Q: How does a nanobody grip a site where acidic side chains and backbone groups, normally content in water, lie beside a greasy methionine? The target is the ribonuclease E inhibitor RraB from Sphingomonas.

Target: MPNQPNTPIDEARFEAEWEQDQELLAQLAANGDVATIARTVDVSFIGREQALEVLAEAAEDLGFEFGQFVPDEDAEEEGQWRLDLDIVQTIEPEAVKALTRKCLEIEATYSGVEYDGWGCMATTGAND

Starting binder: QVQLQESGGGLVQAGGSLRLSCAASGSISGATATGWYRQAPGKEREFVAAIYYNGHTNYADSVKGRFTISRDNAKNTVYLQMNSLKPEDTAVYYCAVLFPSHRGKDYWGQGTQVTVSS

Modelled complex:
């Protein structure tokens, strides 16, 4: 993918994020989630407003839909904002690893942007 | 920290209607999604409906066309309008709220019983 985020990421950081991802996956499974069902997954990035505006403009080219862009009222730093982006996918382990790598590549590519994790509503098999 | 309380459950005859409410103790205007799940005795908890920040809704196939989810951010409340109820809808209904990402641990209510008699 030309001009997509392909900056090498810190593998130790990836492993730390993957550990947190596994805890979330376990929580979702305990609540009845079926990982093979596609659902809306949100990803969050934090940083200064201007830095996140650059990412927000690129979001569709990166494969995301815009979610929300608000001041991060829980931040320890003044002037911190949060950008939430959406993608429809499964949460099978390889899909989550790919998403986490992609988000860390975005963090490494966009100056002033920090990846802050992903989430989704528990998606059960009731749609069958 | 948000606490959720469901209400509006009860006993209703098949074909009837109920409206469930989920009152939040704090603001839900920043939530990524809010939704409803249900659990019948001896069964796994299952998804019913969700409404996302951008207004998109999603429904389980078994309730499409009969149930409508909505929210009122000014009242910190999420609603589930349930029409054309069937005995198969009998369950404890739980409200859930998802906040963004690493702070996005699901918050769950304690549940409200819905019983549909034939």
């Amino acid at each position: 993918m030309p001009n997509q985020p392909n900056t090498p990421i810190d593998e130790a950081r990836f492993e730390a994020e993957w550990e947190q991802d596994q805890e979330l996956l376990a929580q979702l499974a305990a609540n009845g989630d079926v990982a093979t069902i596609a659902r809306t997954v949100d990803v969050s990035f934090i940083g200064r407003e201007q830095a996140l505006e650059v990412l927000a403009e690129a979001a569709e080219d990166l494969g995301f839909e815009f979610g929300q862009f608000v001041p991060d009222e829980d931040a320890e730093e003044e002037g911190q904002w949060r950008l939430d982006l959406d993608i429809v996918q499964t949460i099978e382990p390889e899909a989550v690893k790919a998403l986490t790598r992609k988000c860390l590549e975005i963090e490494a590519t966009y100056s002033g942007v920090e990846y802050d994790g992903w989430g989704c509503m528990a998606t059960t098999g009731a749609n069958d | 920290q948000v606490q959720l309380q469901e209400s509006g459950g009860g006993l209703v005859q098949a074909g009837g209607s109920l409206r469930l409410s989920c009152a939040a103790s704090g603001s839900i205007s920043g939530a990524t999604a809010t939704g409803w799940y249900r659990q019948a005795p001896g069964k796994e908890r299952e998804f019913v409906a969700a409404i996302y920040y951008n207004g998109h809704t999603n429904y389980a196939d078994s309730v499409k066309g009969r149930f409508t989810i909505s929210r009122d951010n000014a009242k910190n409340t999420v609603y589930l309008q349930m029409n054309s109820l069937k005995p198969e809808d009998t369950a404890v209904y739980y409200c859930a709220v998802l906040f963004p990402s690493h702070r996005g641990k699901d918050y769950w209510g304690q549940g409200t019983q819905v019983t549909v008699s034939s």

A: It has to repay displaced water with polar partners and a close fit. All structures and binding changes here are predicted, not measured. Numbering is sequential along each chain, not by an antibody scheme. Replacements are always in the binder, and the baseline is the best design so far.

Q: Gly30's backbone hydrogen-bonds to target Gln68, and Ala33 rests on target Met121. Is predicted binding lower or higher with arginine in place of Gly30 and tryptophan in place of Ala33?

A: Far lower, with no reliable docking. Tryptophan may crowd the methionine, but either CDR1 replacement could be responsible.

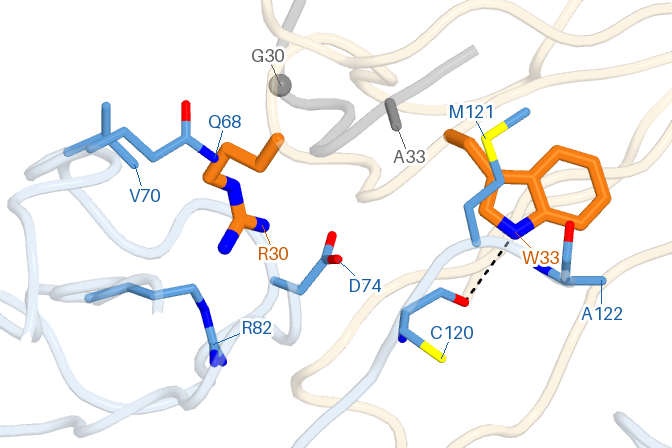
Arginine at 30 and tryptophan at 33 near target Gln68 and Met121, with old side chains gray, new ones orange and target residues blue. Dashes in these pictures mark polar contacts in a single prediction; only those that persist from model to model count as bonds in the text.

Q: His102 in CDR3 grazes target Asp116. How does arginine in its place affect recognition?

A: Predicted recognition suffers. No dependable structure emerges to explain why a positive charge fails to help beside this acid.

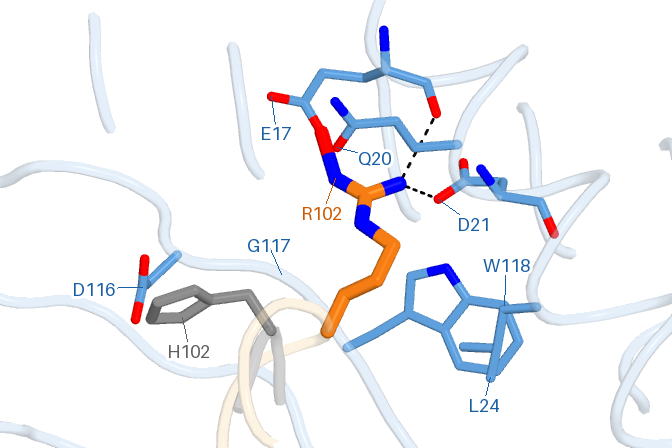
Arginine in place of His102, near target Glu17 and Asp116.

Q: Gly30 meets target Gln68, Tyr52 target Thr40, and Pro100 target Arg82 and Asp84, while Arg103 salt-bridges target Asp116. Is a variant with tryptophan, leucine, glutamate and lysine in their respective places better or worse?

A: Far worse in predicted binding, and its placement is uncertain. Losing proline's rigidity might contribute, but the effects cannot be separated.

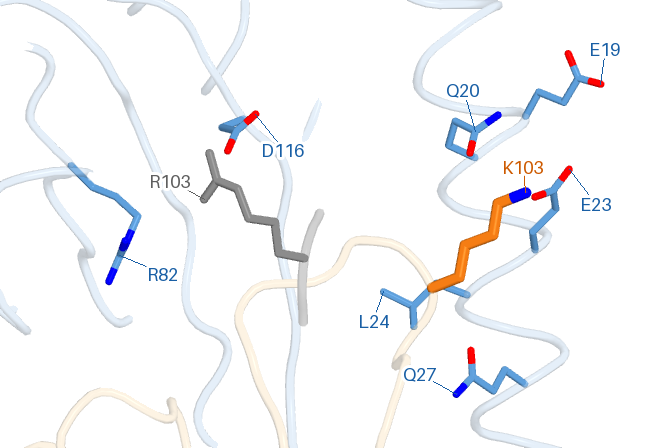
Lysine in place of Arg103, overlaid on the baseline pose near target Glu23 and Asp116.

Q: Thr32 lies against target Asp42. Is glutamate in its place enhancing, neutral or detrimental?

A: Detrimental to modelled affinity. The geometry is unresolved, though a longer, negative side chain would plausibly repel that aspartate.

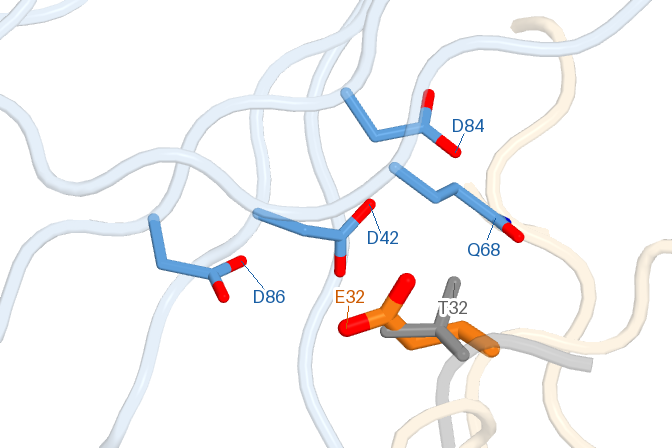
Glutamate in place of Thr32, near target Asp42 and Asp84.

Q: Gly35 skims target Met121, and Tyr52 leans on target Thr40. Which way does affinity move with leucine in place of Gly35 and threonine in place of Tyr52?

A: Downward, as computed, without a convincing complex. Either added bulk or the lost aromatic ring could be the cause.

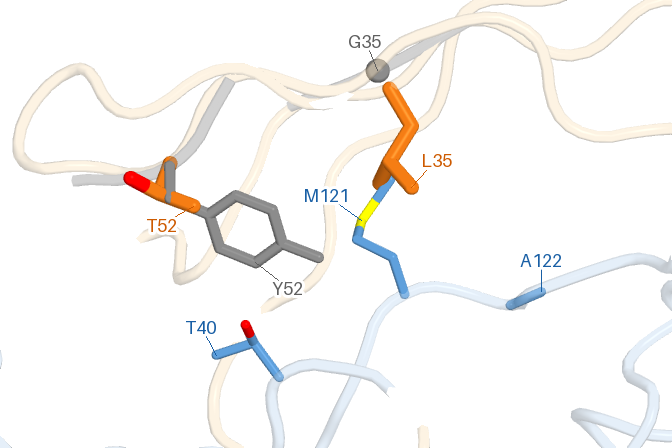
Leucine at 35 and threonine at 52, overlaid on the baseline pose near target Thr40 and Met121.

Q: Tyr59 and Ala96 just reach target Asn127 and Met121, respectively. Do tryptophan in place of Tyr59 and glycine in place of Ala96 weaken or strengthen association?

A: They are predicted to weaken it. No clear arrangement results, and such marginal contacts don't explain the loss.

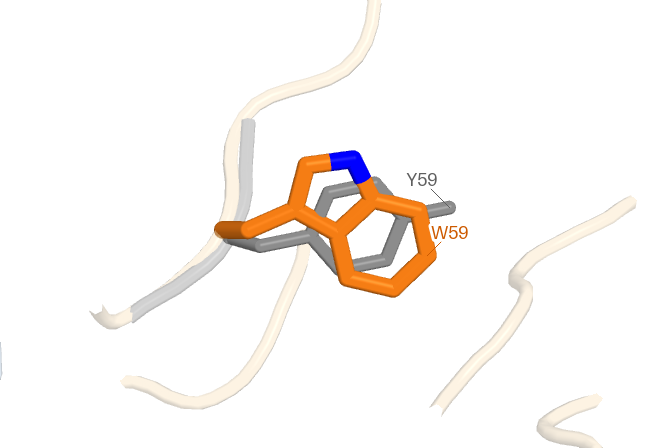
Tryptophan in place of Tyr59, overlaid on the baseline pose with no target residue close enough to draw.

Q: Gly30 bonds to target Gln68, and Tyr53 covers target Gly67 and Gln68. Is binding lower or higher with histidine in place of Gly30 and asparagine in place of Tyr53?

A: Neither; the prediction is essentially the same, so the baseline stands. His30 keeps the backbone bond and reaches target Val70 and Glu73, while Asn53 hydrogen-bonds to target Gln68. Lost packing at target Gly67, and between binder Trp108 and target Asn31, may offset those gains.

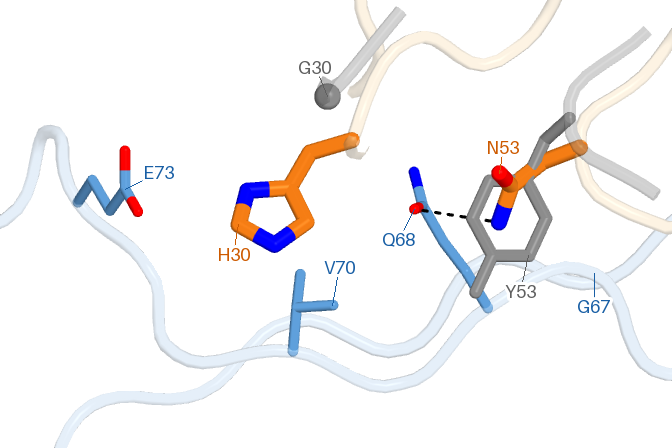
Histidine at 30 and asparagine at 53, near target Gln68, Val70 and Glu73.

Q: What does tyrosine in place of His102, which brushes target Asp116, do for recognition?

A: Modelled recognition suffers. A larger ring may suit this acidic neighbourhood poorly, though no trustworthy structure shows it.

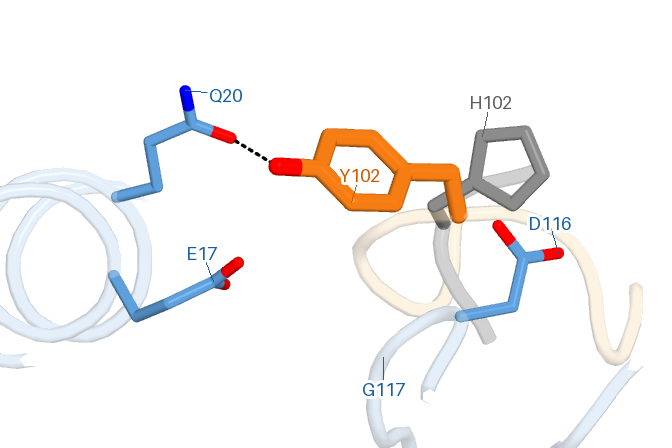
Tyrosine in place of His102, near target Glu17 and Asp116.

Q: Consider serine in place of both Gly30 and Thr32, which meet target Gln68 and Asp42. Add arginine in place of His102, beside target Asp116, and threonine in place of Asp106, which grazes target Leu28 and Cys120. Better or worse?

A: Better; predicted binding improves, and this becomes the baseline. Ser30 keeps the backbone bond, while Ser32 and Thr106 make only light contact. Binder Arg102 and Gly104 pair backbone to backbone with target Asp116 and Trp118, although binder Arg103 loses its bridge to that aspartate. The strand-like pairing may explain the gain. Since Arg102 alone is unfavourable, its companions evidently matter.

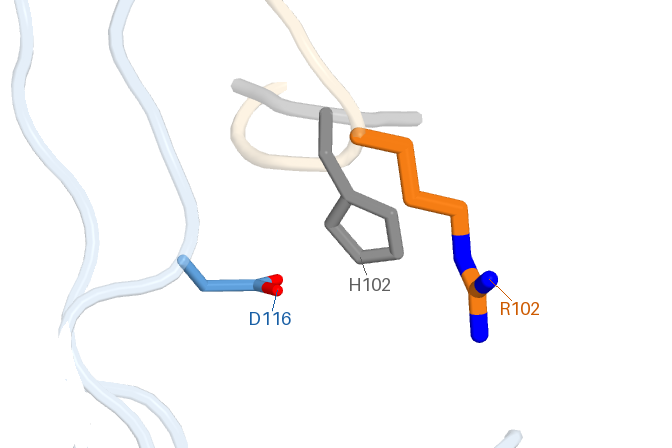
Arginine in place of His102, beside target Asp116.

Q: Ala31 and Ser32 lightly touch target Gln68 and Asp42. How would you classify tyrosine in place of Ala31 with leucine in place of Ser32?

A: Strongly detrimental to predicted affinity, with no settled docking. This stretch of CDR1 may lack room for larger side chains.

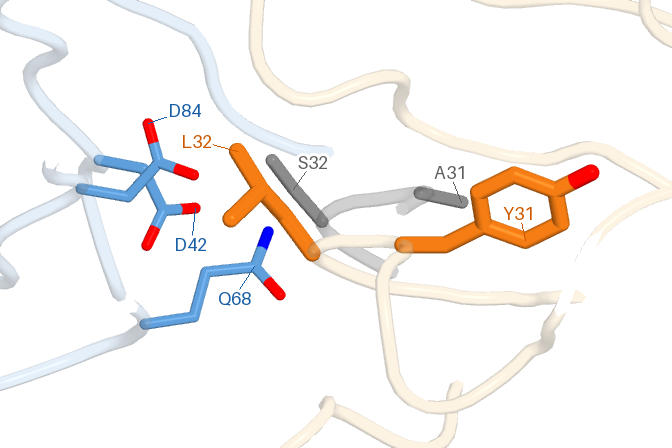
Tyrosine at 31 and leucine at 32, near target Asp42 and Gln68.

Q: Ser30 and Ala31 meet target Gln68, Ala33 meets target Met121, and Tyr53 now spans target Gly67, Gln68 and Asp84 and hydrogen-bonds to target Asp86. Where does affinity go with glutamate, serine, isoleucine and tryptophan in their respective places?

A: Sharply downward in the prediction, leaving the contacts unknown. Extra negative charge and crowding are both plausible causes.

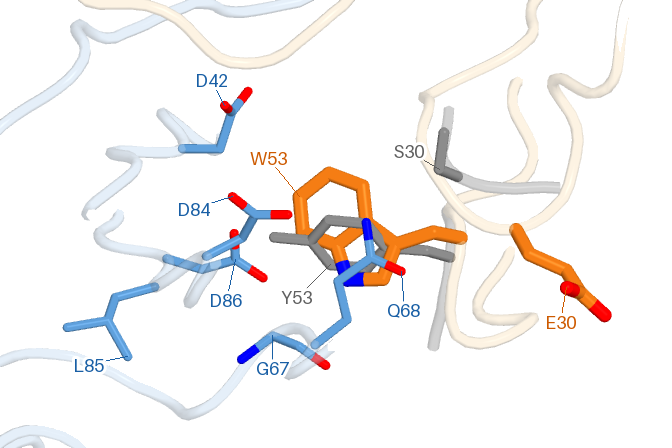
Glutamate at 30 and tryptophan at 53, overlaid on the baseline pose near target Gln68 and Asp86.

Q: His56 has no lasting partner, and Leu98 nestles against target Cys120 and Met121. Do arginine in place of His56 and asparagine in place of Leu98 weaken or strengthen association?

A: They strengthen it in the model, and both carry forward. Arg56 hydrogen-bonds to target Thr40, while Asn98 keeps only the methionine contact. A salt bridge to target Glu17 passes from binder Arg103 to Arg102, and Arg103 loses a hydrogen bond to target Asp116's backbone. Arginine's reach at 56 may outweigh the reduced packing.

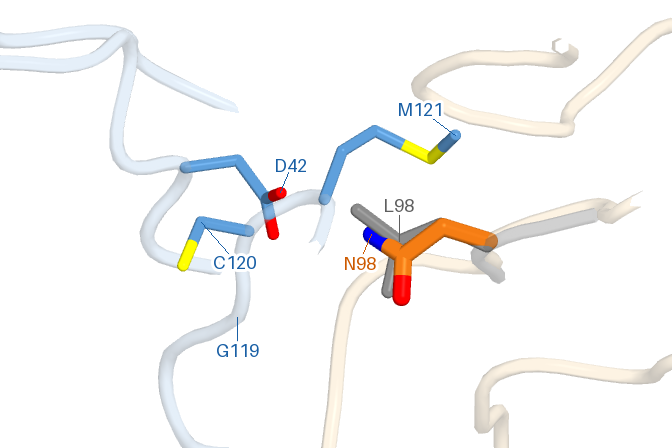
Asparagine in place of Leu98, near target Cys120 and Met121.

Q: Ser101 touches target Asp116, and its backbone bonds to target Ser44. Is binding lower or higher with glycine in its place?

A: Higher, as predicted, so glycine joins the baseline. The backbone bond survives without the aspartate contact. Glycine's flexibility may let the loop settle with less strain.

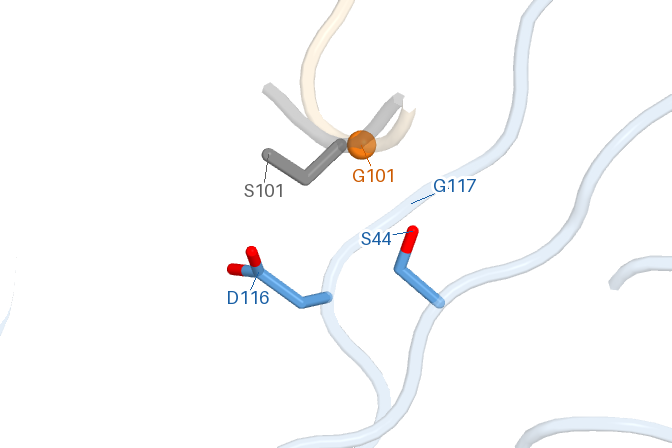
Glycine in place of Ser101, near target Ser44 and Asp116.

Q: Tyr53 lies over target Gly67 and Gln68, and Arg102 salt-bridges target Glu17 and Asp116. How does recognition respond to isoleucine in place of Tyr53 and serine in place of Arg102?

A: It is expected to suffer. Ile53 keeps the packing, Ser102 keeps the backbone pairing and adds hydrogen bonding to target Asp116, and binder Ser32 settles against target Asp42. The lost salt bridges are the likeliest cost.

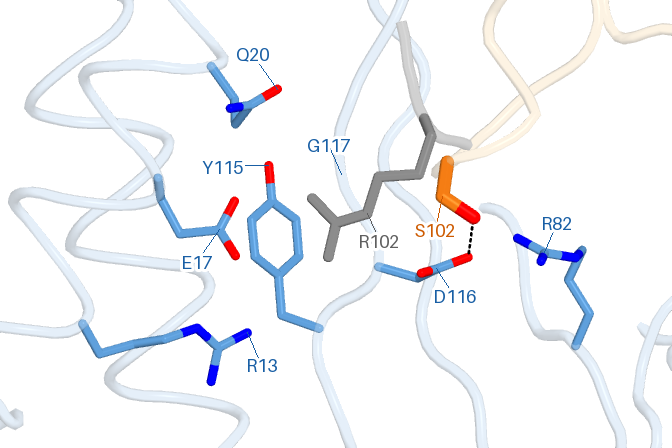
Serine in place of Arg102, near target Glu17 and Asp116.

Q: Tyr52 contacts target Thr40, and Gly101 bonds to target Ser44. If I order valine in place of Tyr52 with proline in place of Gly101, should I expect better or worse binding?

A: Far worse, by prediction. Both contacts vanish, as does binder Arg102's backbone pairing, though binder Ser30 gains a backbone bond to target Arg82. Proline, rigid and lacking an amide hydrogen, may distort CDR3, while valine may be too short.

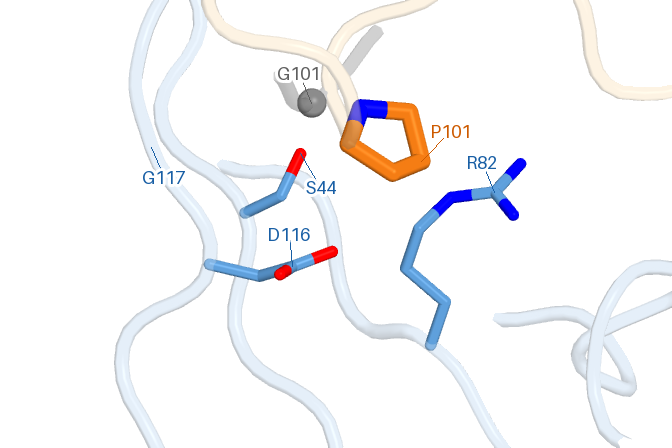
Proline in place of Gly101, near target Ser44 and Asp116.

Q: Asn98 rests on target Met121, and Arg103 skims target Gln20, Leu24 and Trp118. Is leucine in place of Asn98 with tyrosine in place of Arg103 enhancing, neutral or detrimental?

A: Enhancing for computed affinity, and both are kept. Leu98 regains target Cys120, while Tyr103 finds no steady partner. Binder Pro100 gains packing against target Arg82, and binder Arg102 adds backbone bonding to target Asp116. Restored nonpolar burial is a plausible reason, but neither replacement is isolated.

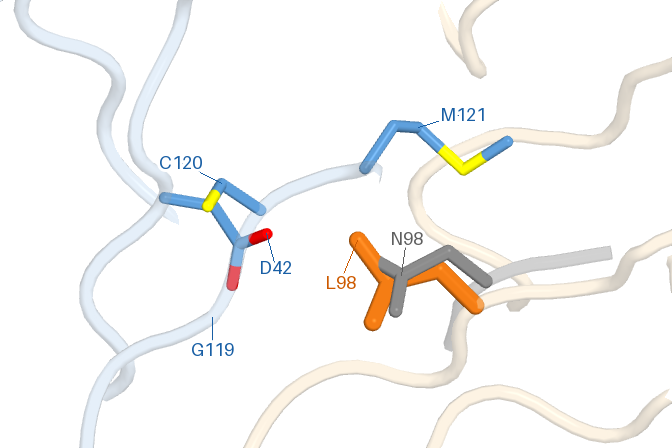
Leucine in place of Asn98, near target Cys120 and Met121.

Q: Which design is best overall?

A: This last one, predicted to bind far better than the start, with a confidently modelled interface. It carries Ser30, Ser32, Arg56, Gly101, Arg102, Tyr103 and Thr106.

Final binder: QVQLQESGGGLVQAGGSLRLSCAASGSISSASATGWYRQAPGKEREFVAAIYYNGRTNYADSVKGRFTISRDNAKNTVYLQMNSLKPEDTAVYYCAVLFPGRYGKTYWGQGTQVTVSS

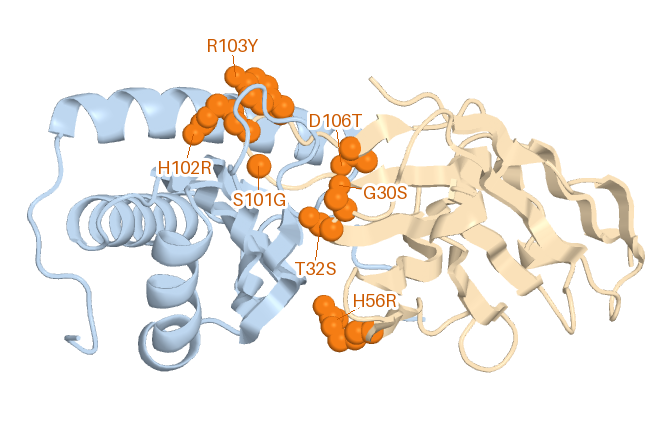
The final complex, with the target pale blue, the binder pale orange and side chains that differ from the start as orange spheres.

Q: What does this target want from a binder?

A: The predictions favour nonpolar cover for target Met121, supplied by binder Ala33, Tyr37 and Leu98. In CDR3 they favour backbone hydrogen bonding, with glycine at 101 meeting target Ser44, and arginine at 102 pairing with target Asp116 while its charge reaches target Glu17. That arginine succeeds only alongside other replacements.

Small polar residues suit binder positions 30 and 32, facing target Gln68 and Asp42. Binder Tyr52 and Arg56 hold target Thr40, and binder Tyr53 offers both a flat ring and a hydrogen bond to target Asp86.

The predictions argue against an acid at 32 or tyrosine at 102. Less certainly, since those replacements come in groups, they also discourage bulk at 31 to 33, smaller residues at 52 and proline at 101.